# Side-chain preferences of a minibinder against an archaeal secondary thiamine-phosphate synthase enzyme

Target sequence: MNLNIETSRRIELIDITSEVKEEVRISGVREGVCIISTRHTTAGIIVNENENGLREDILNMLERLVPQGAGYRHDRIDNNADSHLKAILLGSSEALPIVKGELELGTWQSIFFAEMDGPRKKEEIKKCEKILKGCPEILPERIFQPY

Starting minibinder sequence: MKISKDTLKVVDDIARHLIAKGARITDVRFSNEKNGSSIDIEPEEGQSIQYATIEYEDEDGQPYDAYLQVPVYDDDGDPDIHILIAPAEIRRRN

A model of the two together, with the target as the first chain:
């Protein structure tokens, strides 16, 4: 299940909680795990409180820790080294339980897409509607492989 | 079998939840074949399903299986946000 999102600033937090909750509801899954992730090396996924002052404090902290244009070697080919480093601090994924058909969030928890290298244009989203298929037996292995 | 990072993350999350409730994990198995789950998910176009089974004993020593079904996308076109929903089914072992 995929979302594409529009961002309007270089650095911003977009609350995606409602979209994630709706995907859980549509799935019909009663018990399980929801993983929210991004493959953008200049974006992150975080869970925290959606309060305007805290959102600004988060962004100000990231800029203080990793100032734009602070002589980074990556800036020799792209002007976004700080965006990559900020995204590393945030992390690229979150995992949340599904219990009784609902995403398990604390009262103050919201899910954010953290844009560190915007603006970003919105793209179309595809949804699953395909038919069940069985797979041949394959011997299981316990080998972890990174991307 | 190449175990996806998403499958490992789902298994890790469920195992941590079980351990926090006093369970002892006794085995973890991965397969491309359906496990004992009573609910089948349909893969989307370009998806496959990885199956995981967590064998455990609860705090009283009662044996259980947790059956996991993890949708895996081999090539999804690099979406901004990926939302993966993996069912889990817990069943007492005889």
């Amino acid at each position: 299940m995929n979302l594409n999102i529009e961002t309007s600033r270089r650095i911003e937090l977009i609350d995606i909680t409602s979209e994630v909750k709706e995907e859980v509801r549509i799935s019909g899954v009663r018990e399980g795990v929801c993983i929210i992730s991004t493959r953008h090396t200049t974006a992150g996924i975080i869970v925290n409180e959606n309060e305007n002052g805290l959102r600004e404090d988060i962004l100000n902290m990231l800029e203080r820790l990793v100032p734009q244009g602070a002589g980074y070697r990556h800036d020799r080919i792209d002007n976004n080294a700080d965006s990559h480093l900020k995204a590393i601090l945030l992390g690229s994924s979150e995992a949340l339980p599904i219990v009784k058909g609902e995403l398990e969030l604390g009262t103050w928890q919201s899910i954010f897409f953290a844009e560190m290298d915007g603006p970003r244009k919105k793209e179309e989203i595809k949804k699953c509607e395909k038919i069940l298929k069985g797979c041949p037996e394959i011997l299981p292995e316990r080998i972890f492989q990174p991307y | 079998m190449k175990i996806s990072k998403d499958t490992l993350k789902v298994v890790d999350d469920i195992a941590r939840h079980l351990i926090a409730k006093g369970a002892r994990i006794t085995d973890v198995r991965f397969s491309n074949e359906k496990n004992g789950s009573s609910i089948d998910i349909e893969p989307e176009e370009g998806q496959s399903i990885q199956y995981a089974t967590i064998e455990y004993e609860d705090e009283d020593g009662q044996p259980y299986d947790a059956y996991l079904q993890v949708p895996v996308y081999d090539d999804d076109g690099d979406p901004d946000i990926h939302i993966l929903i993996a069912p889990a089914e817990i069943r007492r072992r005889n």

The site lay along an exposed sheet edge of the target, a secondary thiamine-phosphate synthase enzyme from Archaea. The fourth strand of the 94-residue binder, Asp80 to Ala88, formed backbone hydrogen bonds with target Met1 and Leu3 on one side and with the target strand from Glu31 to Ser37 on the other. The binder's first helix lay across target Val33 and Ile35.

All structures and binding outcomes described here came from a structure prediction model, and none was measured. Each step made one change to the parent sequence, meaning the best design up to that point.

## Peripheral loops and the first helix

The first step, I3L, altered a binder loop residue that had no persistent contact with the target. The variant scored about level with the parent sequence and was not kept. The pose shifted, but Leu3 found no lasting partner either, suggesting that the shape of this side chain mattered little.

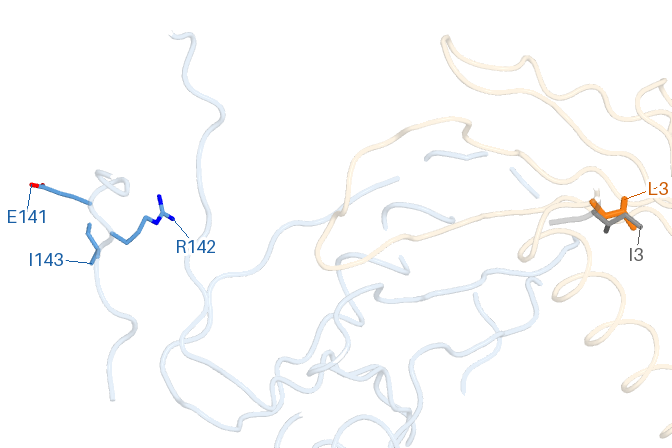
The I3L change, with the old side chain in gray, the new one in orange and target Glu141, Arg142 and Ile143 in blue. Here and below, any dashes link polar atoms that lie close in one sampled model; the text counts only contacts that most of the models share.

E42R reversed the charge of binder Glu42, a loop residue that only grazed target Ile131 and Lys133. The change was predicted to be harmless but brought no gain, and the parent sequence stood. Arg42 made no stable contact, so charge here probably contributed little.

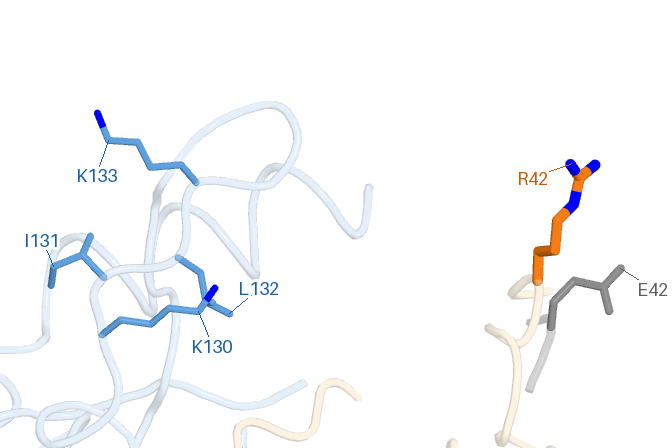
E42R beside target Lys130, Ile131, Leu132 and Lys133.

In the first helix, V10L enlarged a binder side chain that rested against target Val33 and Ile35. This variant scored far below the parent sequence and was dropped. Leu10 touched the same pair, but binder Lys9 lost its contact with target Ile35, while binder Ile39 met target Pro136. The longer side chain may have disturbed how the helix sat on the sheet.

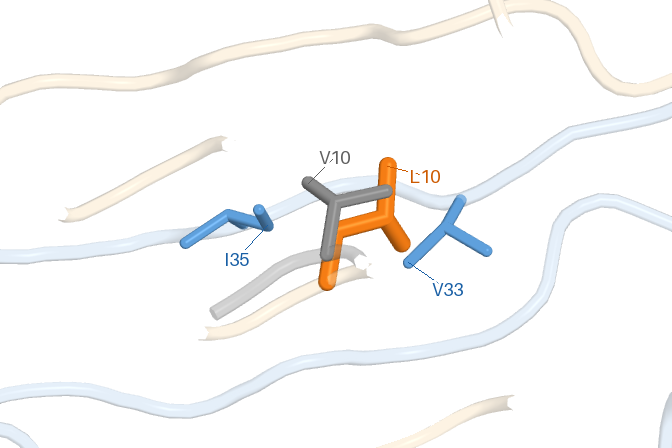
V10L against target Val33 and Ile35, with the old binder laid onto the new pose.

E45Q removed the charge from binder Glu45, a loop residue without a regular partner on the target. The prediction hardly moved, and glutamate stayed. Gln45 was equally unengaged, as would be expected of a position outside the interface.

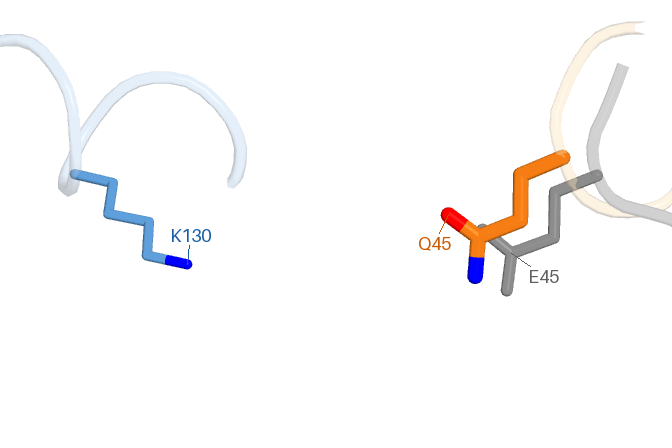
E45Q shown with target Lys130.

## The pairing strand

The next step was H82R, at a binder position whose only contact had been a backbone hydrogen bond with target Ser37. By the model, the variant was more likely to bind, and it became the parent sequence. The pose shifted, and Arg82 kept the backbone bond while adding a hydrogen bond to target Asn2. It also came near the like charge of target Arg39, a cost that the new bond or the altered pose apparently outweighed.

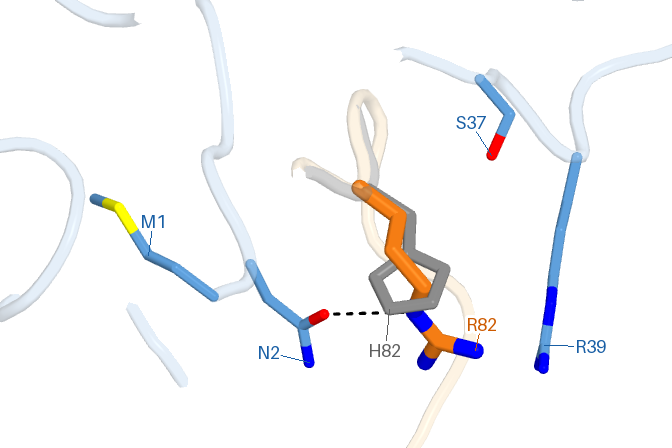
H82R among target Met1, Asn2, Ser37 and Arg39.

D80H replaced binder Asp80, which hydrogen-bonded with target Asn4, Ile5, Thr38 and His40 and also touched Phe113. The variant scored about the same as the parent sequence and was not adopted. His80 lost the hydrogen bond to target His40, kept the other contacts and reached target Arg120. The loss and the gain may have offset each other.

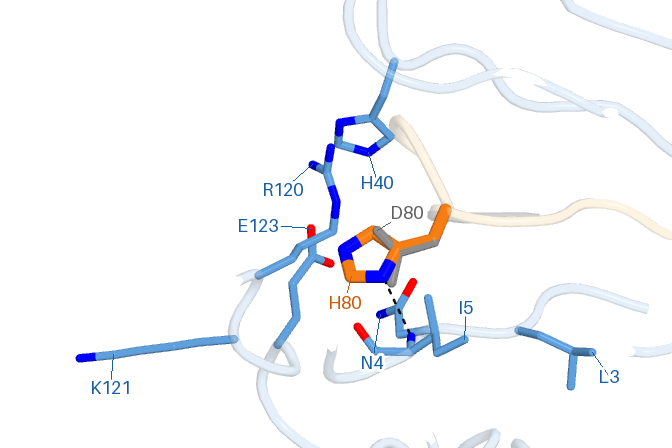
D80H with target residues including Asn4, Ile5, His40 and Arg120.

A86G removed the methyl group from binder Ala86, whose backbone paired with target Val33. The change was predicted to be harmful, so alanine remained. Gly86 preserved the pairing, and binder Lys9 gained a contact with target Glu94, so the contacts did not explain the decline. The flexibility of glycine may have made the strand less stable.

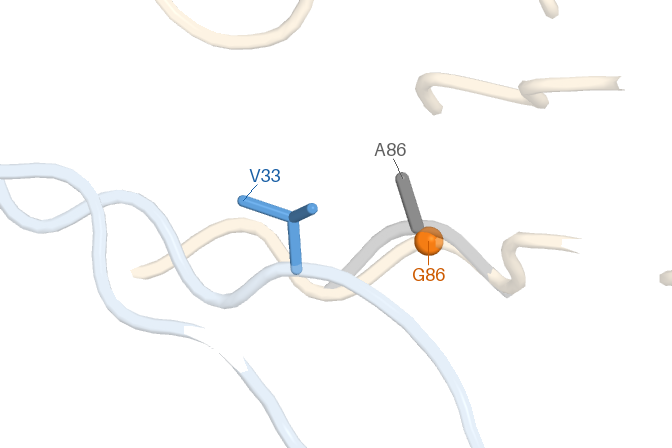
A86G opposite target Val33.

I81V shortened binder Ile81, which paired with the backbone of target Leu3 and nestled among Leu3, Ile5, Ile16 and Phe113. Binding was about as likely as before, by the model, and the parent sequence was retained. Val81 reached the same hydrophobic cluster, which presumably tolerated the smaller side chain. Elsewhere, binder Ile83 gained contact with target Met1, and binder Arg82 lost its bond to target Asn2.

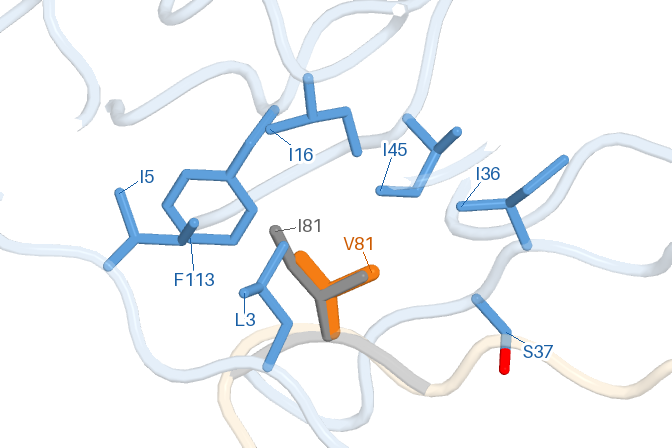
I81V with target residues including Leu3, Ile5, Ile16 and Phe113.

Binder Leu84 both paired with the backbone of target Ile35 and leaned against that residue, and L84I moved its branch point closer to the main chain. The variant scored above the parent sequence and replaced it. Ile84 kept only the backbone bond, while binder Ile83 exchanged a contact with target Glu23 for one with Leu3. The benefit may have come from this neighbouring adjustment or from the preference of β-branched residues for strands.

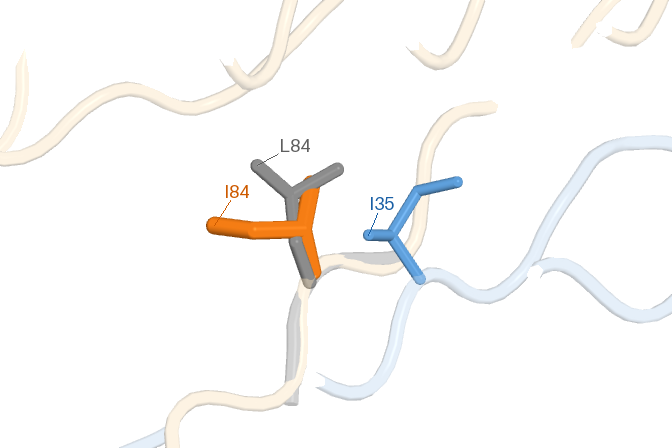
L84I next to target Ile35.

## The helix face over the target sheet

H17Y placed a larger aromatic ring at binder His17, a helix residue with no sustained target contact. The model judged this variant less likely to bind, and it was set aside. Tyr17 did not engage the target either, leaving the decline without an evident structural cause.

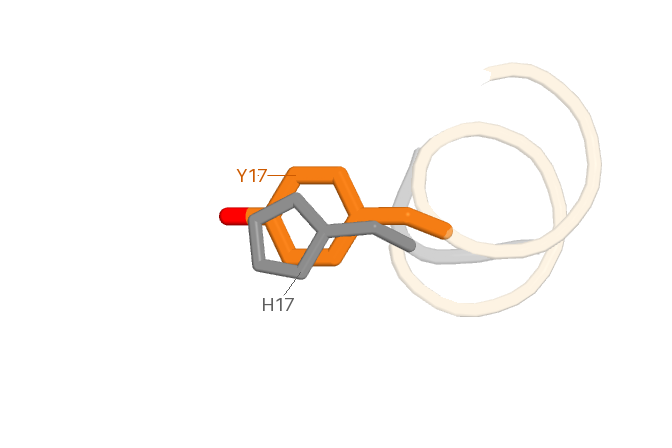
H17Y, with no target residue close enough to be drawn.

V10I added a carbon to binder Val10, which in this parent sequence touched only target Ile35. The variant scored below the parent sequence, and valine was kept. Ile10 reached both target Val33 and Ile35, and binder Ile85 gained contact with target Cys34. Because leucine had also fared badly, the likeliest reading was that the space between helix and sheet suited a side chain no larger than valine.

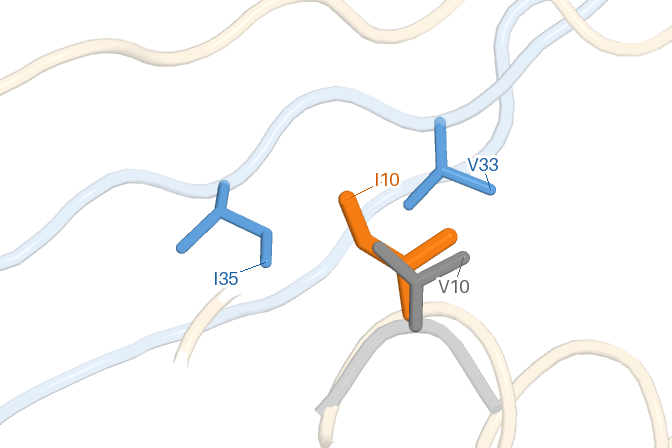
V10I against target Val33 and Ile35.

K9N shortened and neutralised binder Lys9, which lay against target Ile35 and Ser93 and hydrogen-bonded to the latter. The change was predicted to be harmless, though it was not carried forward. Asn9 merely brushed target Ile35, and binder Ile83 lost contact with target Leu3. The lysine's interactions therefore seemed dispensable.

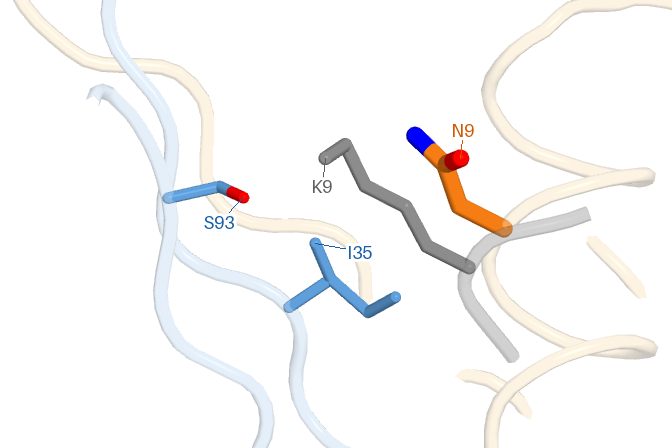
K9N near target Ile35 and Ser93.

## The middle of the strand

I83V trimmed binder Ile83, which paired with the backbone of target Met1 and contacted Met1, Leu3 and Val20. The variant scored on a par with the parent sequence, which stayed in place. Val83 kept the pairing and touched target Met1, Val20 and Ile36, while binder Tyr73 lost its packing against Met1. As at position 81, either β-branched hydrophobic residue appeared adequate.

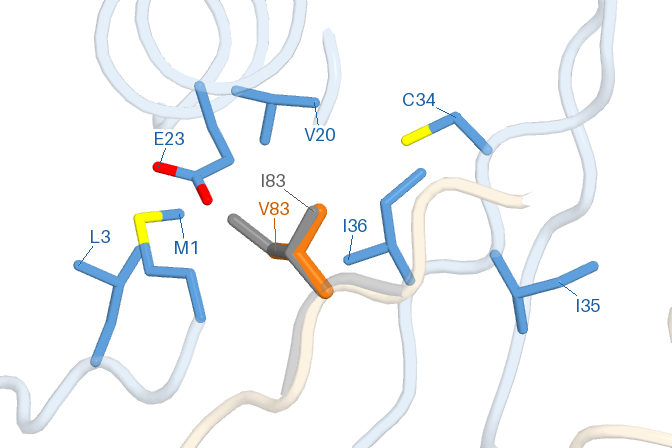
I83V with target residues including Met1, Leu3, Val20 and Ile36.

## The helix near target Pro97

D13T replaced binder Asp13, a charged helix residue lying against target Ala95. This change was predicted to be helpful and entered the parent sequence. Thr13 contacted target Val33 and Pro97, and binder Val10 regained its contact with Val33. Threonine, uncharged and bearing a methyl group, probably suited this nonpolar patch better than a carboxylate did.

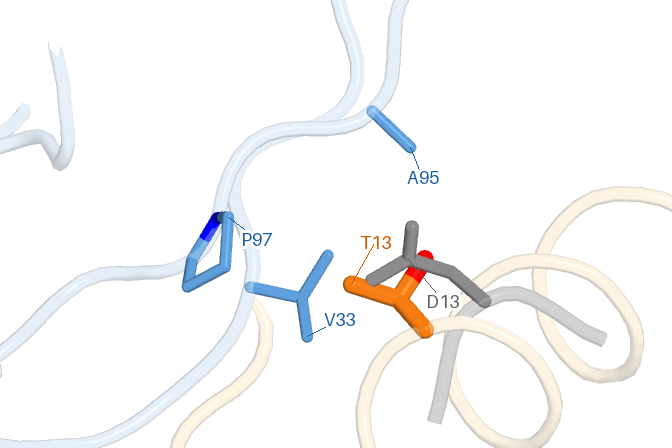
D13T facing target Val33, Ala95 and Pro97.

H17Y was then made with Thr13 in place, where binder His17 still lacked a steady partner. The variant scored about level with the parent sequence and was not retained. Tyr17 now touched target Val99, and binder Thr13 added a contact with target Ala95. These contacts may have offset whatever tyrosine had cost earlier, suggesting that its effect depended on the residue one helical turn away.

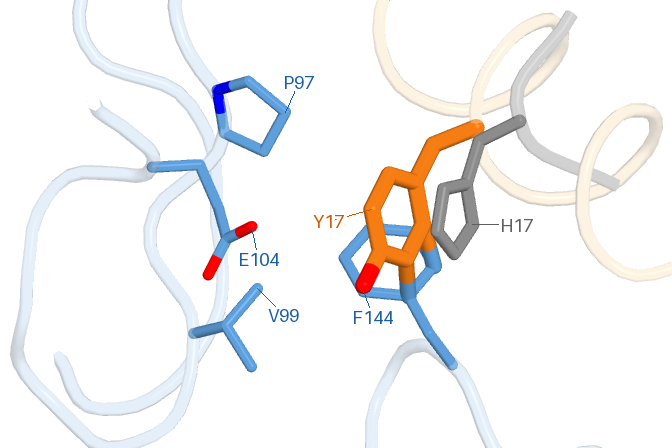
H17Y with target Pro97, Val99, Glu104 and Phe144.

## The interface as a whole

The best design carried H82R, L84I and D13T. It scored far above the starting design, and its interface was predicted with confidence.

Final sequence: MKISKDTLKVVDTIARHLIAKGARITDVRFSNEKNGSSIDIEPEEGQSIQYATIEYEDEDGQPYDAYLQVPVYDDDGDPDIRIIIAPAEIRRRN

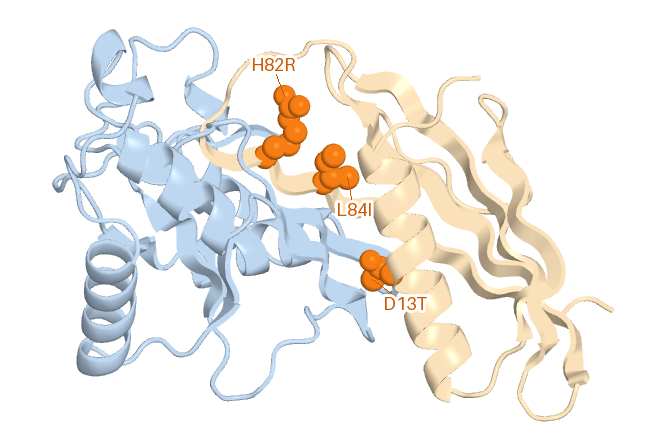
The final complex, with the target in pale blue, the binder in pale orange and the side chains changed by D13T, H82R and L84I as orange spheres.

The predictions favored a binder that extended the target's sheet through residues 80 to 88. Along this strand they favored β-branched hydrophobic residues: isoleucine or valine at 81 and at 83, and isoleucine over leucine at 84. Arginine, able to reach target Asn2, was preferred to histidine at 82, while 80 accepted aspartate or histidine. Binder Ile85 lay against a target helix, and binder Asp76 and Asp78 formed salt bridges with target Arg39, but these positions were not varied.

On the binder's first helix, the predictions favored compact, uncharged side chains over target Val33, Ile35 and Pro97, namely valine at 10 and threonine at 13. The changes tried at binder positions 3, 9, 42 and 45 made little difference. The choices to avoid were a larger residue at 10, especially leucine, glycine at 86, and tyrosine at 17, which was neutral at best.